# A two-helix minibinder against a sigma-70 factor

A phenylalanine, with an arginine on one side and a pair of glutamates on the other, marks this largely helical site. The target is an RNA polymerase sigma-70 factor from a Saprospiraceae bacterium, possibly just one domain of it. Every structure and binding effect here is inferred by computation, and none is measured.

Target: MSELDYNTLWSRICADEQSALKKLFQHQFGPVCQCIYRFVKDQDLARDLAQNVFIRLWEKRNSLQIQSSVPAYLRRMAQNEALAHLRSKKIFSTEEEEIPDQVEDTTPEGQFLDGELSHQIQRAIETLPPRCQIIFKLSRFEERSYKEIADELSLSVKTVENQMGKALKMLRSEMAPYLSDP

Starting binder, 94 residues: SGEIRRRIAELKRKRARLRGEVRETEIENYGASVLHLLLENKVEERGEPPTPAEEAELERLAQKIKDTKALLLRLEYEMFTTSGEIILLEEELQ

Swaps are always in the binder, and the partners they touch belong to the target.

## The first helix

Step 1 swaps valine 22 to alanine and glycine 31 to proline. Val22 rests on the target's Arg47, and Gly31 grazes its Ile121. The pair makes predicted binding much weaker. No reliable pose emerges. Proline probably disrupts the helix, though the alanine may contribute.

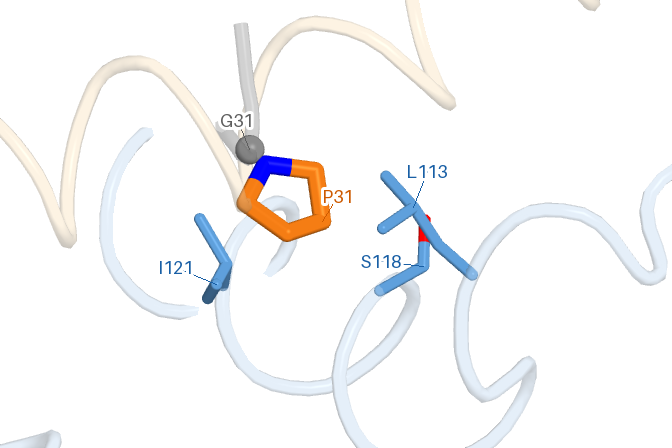
Glycine 31 to proline beside Leu113, Ser118 and Ile121, with the old side chain gray, the new one orange and target residues blue. In every panel, a dashed line is a polar contact in that particular model; a bond that most other predictions lack is treated as absent in the text.

Step 2 swaps arginine 23 to histidine and leucine 35 to tyrosine. Arg23 forms a salt bridge with the target's Asp44, while Leu35 lies against Leu117, Ile121 and Leu179. If these swaps go ahead, the running best is expected to remain the better binder. His23 has no steady partner, and Tyr35 keeps only Leu179. Either the lost charge pair or the thinner hydrophobic packing could be responsible.

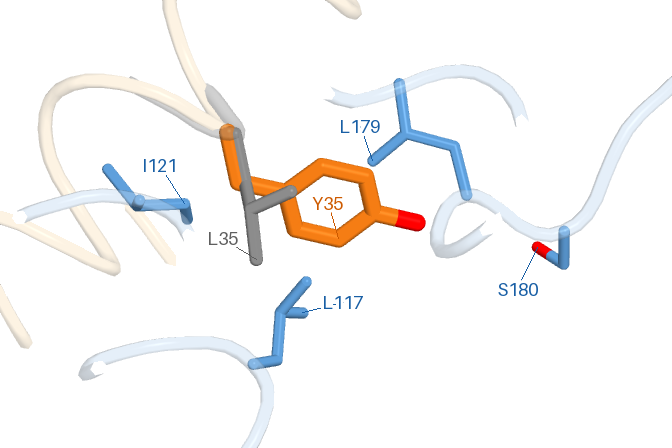
Leucine 35 to tyrosine near the target's Leu117, Ile121 and Leu179.

## Position 80 and the hydrophobic face

Step 3 swaps glutamate 28 to arginine and phenylalanine 80 to tyrosine. Glu28 touches the target's Leu113, and Phe80 sits among Leu21, Phe25, Gln51, Phe54 and Ile55. Note: the pair is expected to strengthen the complex. The pose shifts, placing Tyr80 against Gly30, Cys33, Gln34, Tyr37 and Ala46, while Arg28 only brushes Ser118. The binder's Arg19 trades the target's Asp48 for Asp44. The gain may come from the new seating as a whole, and both swaps carry forward.

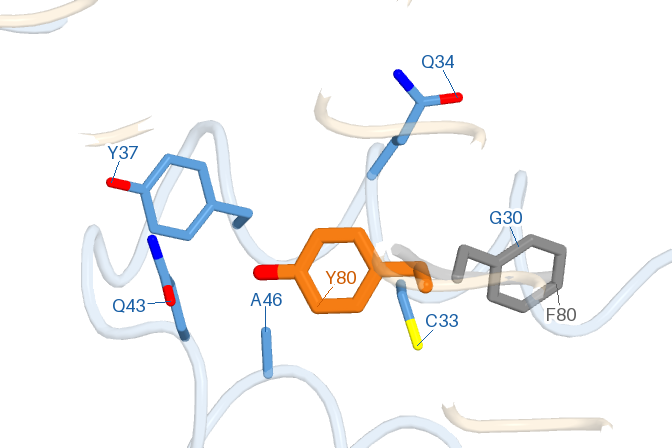
Phenylalanine 80 to tyrosine by the target's Cys33, Gln34 and Tyr37, with the old binder laid onto the new pose.

Step 4 swaps leucine 37 to phenylalanine, glutamate 45 to leucine, lysine 69 to glutamate and tyrosine 80 to phenylalanine. Leu37 packs against the target's Phe136, Arg140 and Leu168, and Glu45 pairs with Arg172. Lys69 hydrogen-bonds to the Phe141 backbone, and Tyr80 occupies the patch around Cys33. Computed against the running best, the outcome is strongly negative for binding. With no dependable pose, blame cannot be assigned, though crowding at 37 and lost polar contacts are plausible causes.

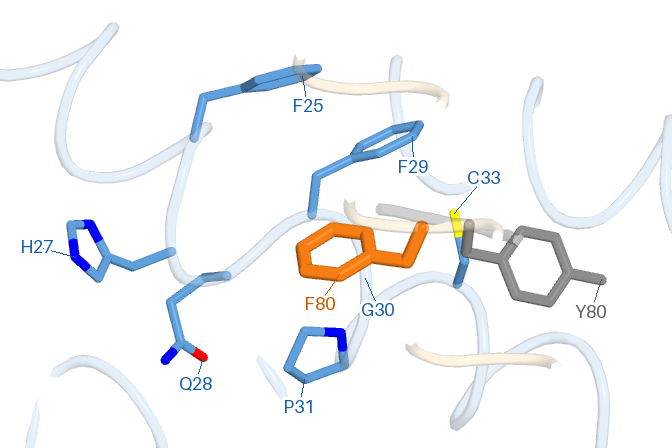
Tyrosine 80 to phenylalanine near the target's Phe29, Gly30 and Cys33, with the variant laid onto the earlier pose.

Step 5 swaps serine 33 to tyrosine, leucine 37 to valine, leucine 38 to glutamate and glycine 84 to phenylalanine. Ser33 touches the target's Phe141, Leu37 sits by Phe136 and Leu168, Leu38 meets Arg172 and Met175, and Gly84 skims Phe25 and Phe29. Against the running best, the set is predicted to leave a far poorer binder. The pose becomes uncertain. Two added rings may not fit, and a charge at 38 may suit its partly greasy surroundings badly.

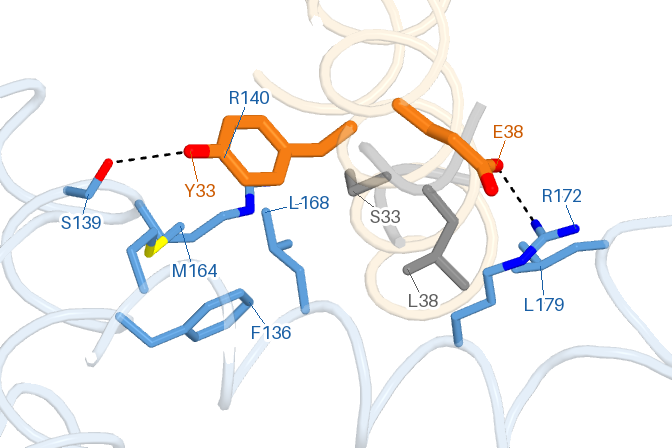
Serine 33 to tyrosine and leucine 38 to glutamate near the target's Phe136, Arg140, Leu168 and Arg172.

## The polar rim

Step 6 swaps glutamate 26 to valine and leucine 73 to glutamate. Glu26 packs against and hydrogen-bonds to the target's Tyr37, and Leu73 makes a backbone hydrogen bond with Gln34. In the model, this variant engages the target less strongly than the running best does. Glu73 keeps the backbone bond, but Val26 finds no steady partner, which makes the lost Tyr37 contact the more visible explanation.

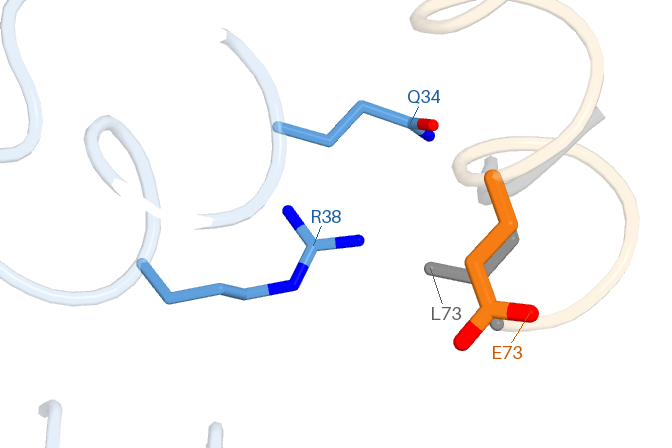
Leucine 73 to glutamate beside the target's Gln34 and Arg38.

Step 7 swaps arginine 19 to glutamine and serine 33 to lysine. Arg19 pairs with the target's Asp44 while lying close to the like-charged Arg47, and Ser33 touches Phe141. The swaps make predicted binding much weaker. Gln19 rests on Gln43 without a salt bridge, and Lys33 still meets Phe141. The binder's Glu40 also loses the target's Arg140, and its Glu92 loses Lys22. Lysine may be too long or too positive for a spot near Arg140.

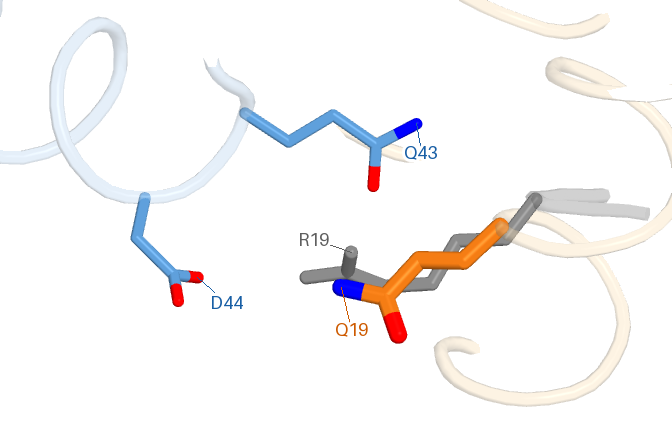
Arginine 19 to glutamine beside the target's Gln43 and Asp44.

Step 8 swaps arginine 15 to glutamate and glutamate 92 to tyrosine. Arg15 sits near the target's Arg47, and Glu92 pairs with Lys22. If these swaps go ahead, the running best is predicted to be outperformed. Glu15 only grazes Arg47, Tyr92 has no steady contact, and the binder's Lys64 gains a salt bridge with the target's Asp114. Relief of repulsion between the arginines is a likely contributor. Both swaps are kept.

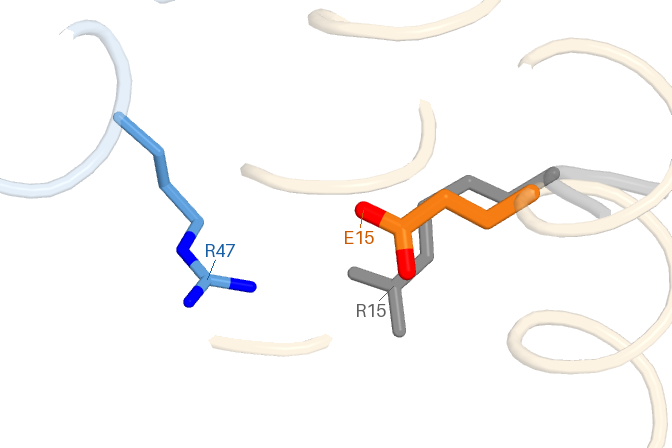
Arginine 15 to glutamate beside the target's Arg47.

## Packing along both helices

Step 9 swaps leucine 37 to isoleucine and tyrosine 80 to glutamine. Leu37 contacts the target's Phe136, Arg140 and Leu168, and Tyr80 covers Gly30, Cys33 and Gln34. Note: the pair is expected to weaken the complex greatly. The pose moves, Ile37 misses Phe136, and Gln80 holds nothing steadily. The binder's Glu26 also leaves the target's Tyr37. Leucine's shape and a flat ring at 80 may both matter.

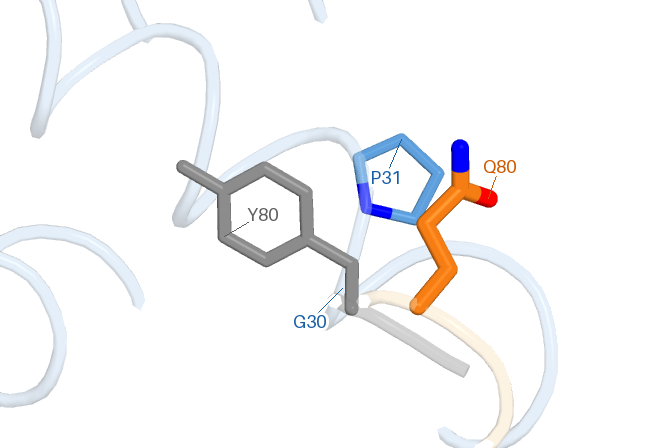
Tyrosine 80 to glutamine near the target's Gly30 and Pro31, with the old binder laid onto the new pose.

Step 10 swaps arginine 19 to lysine, tyrosine 30 to arginine, asparagine 41 to aspartate and glutamate 59 to arginine. Arg19 engages the target's Gln43 and Asp44. Tyr30 hydrogen-bonds to Lys41 and packs against Ile125 and Phe141. Asn41 touches Leu168 and hydrogen-bonds to Arg172, while Glu59 has no steady partner. Computed against the running best, the outcome is negative for binding. Lys19 keeps its salt bridge but loses a hydrogen bond to Gln43, Asp41 pairs with Arg172, and Arg59 stays unengaged. Arg30 lands near the target's Lys41 and Lys137, where repulsion may outweigh the new charge pair.

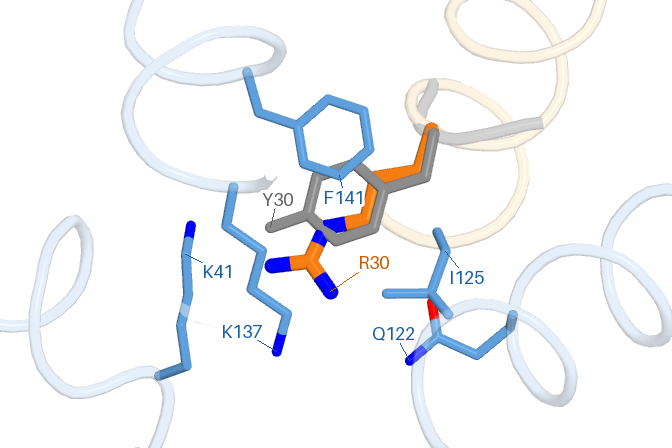
Tyrosine 30 to arginine among the target's Lys41, Ile125, Lys137 and Phe141.

Step 11 swaps leucine 35 to methionine and leucine 88 to glycine. Leu35 lies against the target's Leu117, Ile121 and Leu179, and Leu88 against Phe25 and Gln26. Against the running best, the pair is predicted to leave a poorer binder. Met35 preserves its partners, whereas Gly88 loses them. Glycine also tends to loosen a helix, so it is the likelier cause.

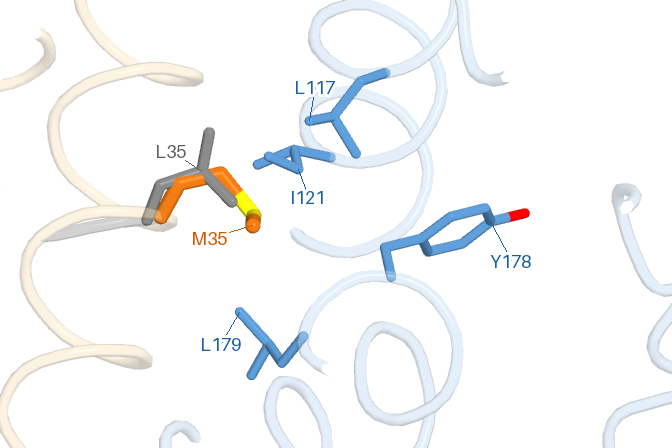
Leucine 35 to methionine near the target's Leu117, Ile121 and Leu179.

Step 12 swaps tyrosine 30 to asparagine, glutamate 45 to aspartate, tyrosine 80 to phenylalanine and isoleucine 87 to alanine. Tyr30 contacts the target's Lys41, Ile125 and Phe141, and Glu45 pairs with Arg172. Tyr80 covers Gly30, Cys33 and Gln34, and Ile87 meets Phe25, Phe29 and Gln51. In the model, this variant engages the target more strongly than the running best does.

Asn30 hydrogen-bonds to Gln122 and still touches Phe141, Asp45 keeps its salt bridge, and Ala87 retains only Phe25. Phe80 stays in the shifted site and adds Tyr37, Gln43, Ala46 and Arg47. Without the hydroxyl the ring may settle more snugly, although no swap can be credited alone. All four carry forward, and the result suggests that Phe80 was not by itself the trouble in step 4.

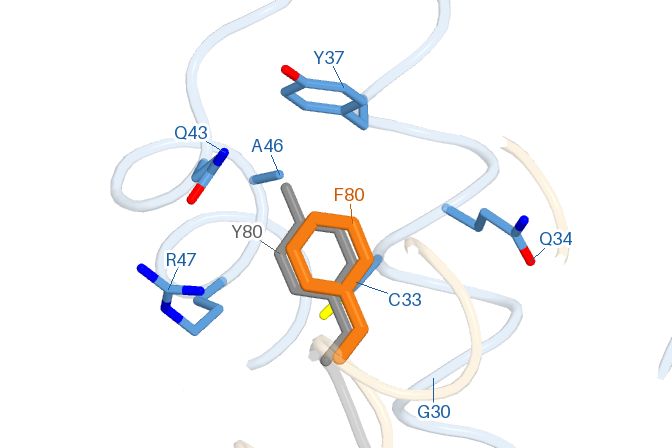
Tyrosine 80 to phenylalanine among the target's Cys33, Gln34, Tyr37, Ala46 and Arg47.

## Around the target's Arg140 and Gln34

Step 13 swaps glutamate 40 to aspartate and tyrosine 77 to arginine. Glu40 pairs with the target's Arg140, and Tyr77 rests on Pro31. The swaps make predicted binding about the same, and neither is kept. The shorter Asp40 loses the salt bridge, while Arg77 spreads over Gly30, Pro31 and Gln34, hydrogen-bonding to the last. The changes may cancel, or both may matter little.

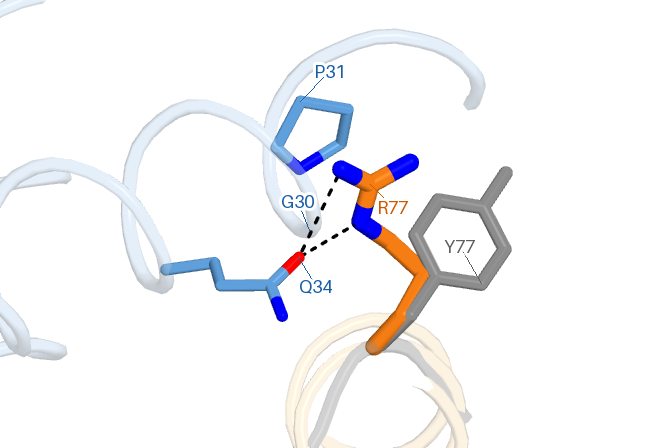
Tyrosine 77 to arginine beside the target's Gly30, Pro31 and Gln34.

Step 14 swaps isoleucine 27 to valine, leucine 38 to phenylalanine, glutamate 40 to glycine and glutamate 76 to tyrosine. Ile27 touches the target's Ser118, His119 and Gln122, and Leu38 meets Leu171, Arg172 and Met175. Glu40 pairs with Arg140, while Glu76 pairs with Arg38, hydrogen-bonds to Gln34 and packs against Tyr37. If these swaps go ahead, the running best is expected to remain much the better binder.

Val27 and Phe38 keep their partners, but Gly40 has none, and Tyr76 retains only packing. The binder's Val34 slips off the target's Ile125 and Phe141. Since step 13 tolerated losing the Arg140 bridge, the lost polar bonds at 76, a bulkier 38 or a loosened helix seem likelier causes.

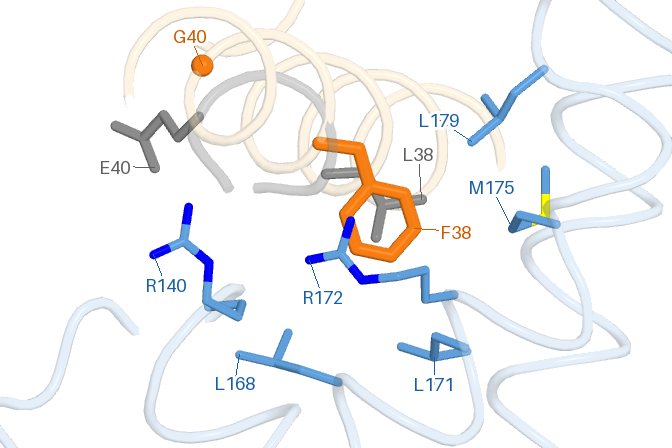
Leucine 38 to phenylalanine and glutamate 40 to glycine near the target's Arg140, Leu171, Arg172 and Met175.

## The two helical faces

Step 15 swaps glycine 31 to tyrosine and threonine 81 to tyrosine. Gly31 skims the target's Ser118 and Ile121, and Thr81 grazes Gly30. Note: the pair is expected to weaken the complex. Tyr31 packs against Leu117, Ser118 and Ile121, but the binder's Leu35 loses Leu117, and Tyr81 makes only glancing contact. The ring at 31 may displace existing packing as it adds its own.

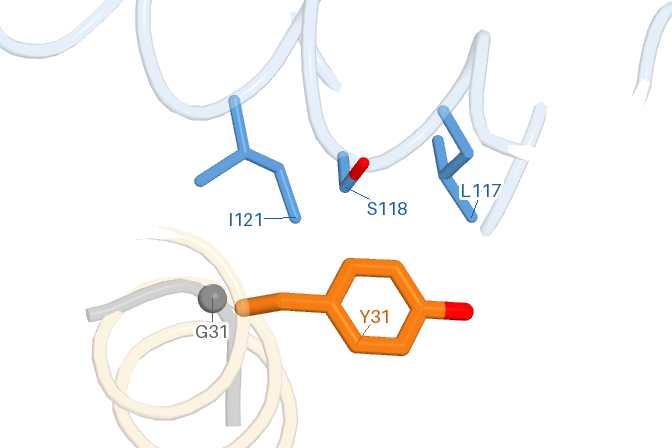
Glycine 31 to tyrosine beside the target's Leu117, Ser118 and Ile121.

Step 16 swaps leucine 73 to tyrosine and phenylalanine 80 to tryptophan. Leu73 has its backbone bond with the target's Gln34, and Phe80 fills the patch running from Gly30 to Arg47. Computed against the running best, the outcome is strongly negative for binding. Tyr73 loses its bond, and Trp80 gains a hydrogen bond to Gln34 but gives up Ala46 and Arg47. The binder's Glu40 and Lys69 lose salt bridges too, suggesting that the extra bulk unsettles the wider interface.

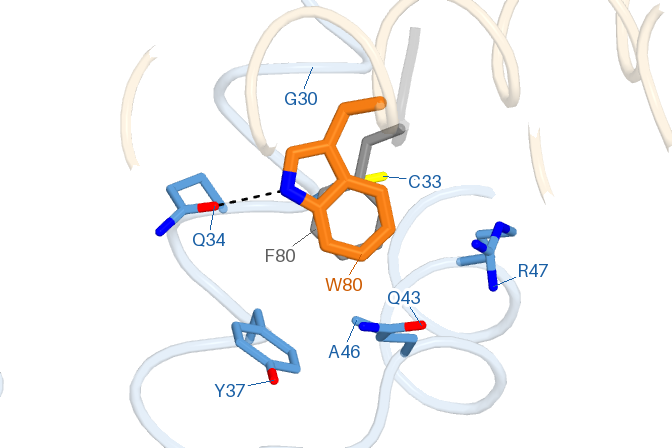
Phenylalanine 80 to tryptophan among the target's Cys33, Gln34, Tyr37, Ala46 and Arg47.

## What the target wants

The best design comes from step 12 and includes the swaps of steps 3 and 8. It is predicted to bind far better than the start, with a confidently modelled interface.

Final binder: SGEIRRRIAELKRKEARLRGEVRETEIRNNGASVLHLLLENKVEDRGEPPTPAEEAELERLAQKIKDTKALLLRLEYEMFTTSGEIALLEEYLQ

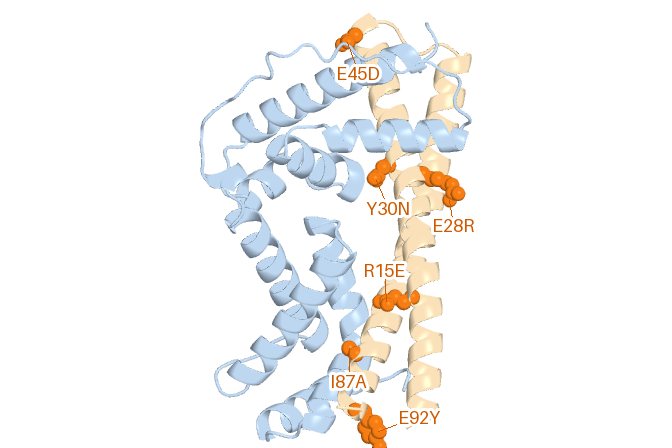
The final complex, with the target pale blue, the binder pale orange and side chains that differ from the start as orange spheres.

The predictions favor two packed regions, though grouped swaps leave each preference an inference. On the binder's first helix, Val34, Leu35, Leu37 and Leu38 supply medium-sized aliphatic side chains to the target's Ile121, Phe136, Leu168 and Met175, with small residues at binder positions 31 and 33. On the second, position 80 suits a single aromatic ring, phenylalanine in the best design, against the target's Cys33 and Tyr37. The binder's Leu88 covers the target's Phe25.

Around this packing, the predictions favor complementary charge. Acids at binder positions 15, 26, 45 and 76 meet the target's Arg47, Lys41, Arg172 and Arg38, respectively. The binder's Arg19 pairs with the target's Asp44, and its neutral Asn30 hydrogen-bonds to Gln122.

The things to avoid are proline or glycine introduced into the helices, positive charge at binder positions 15, 30 and 33, replacements for Leu37, and glutamine or tryptophan at 80. Added bulk deserves caution even when it brings new contacts.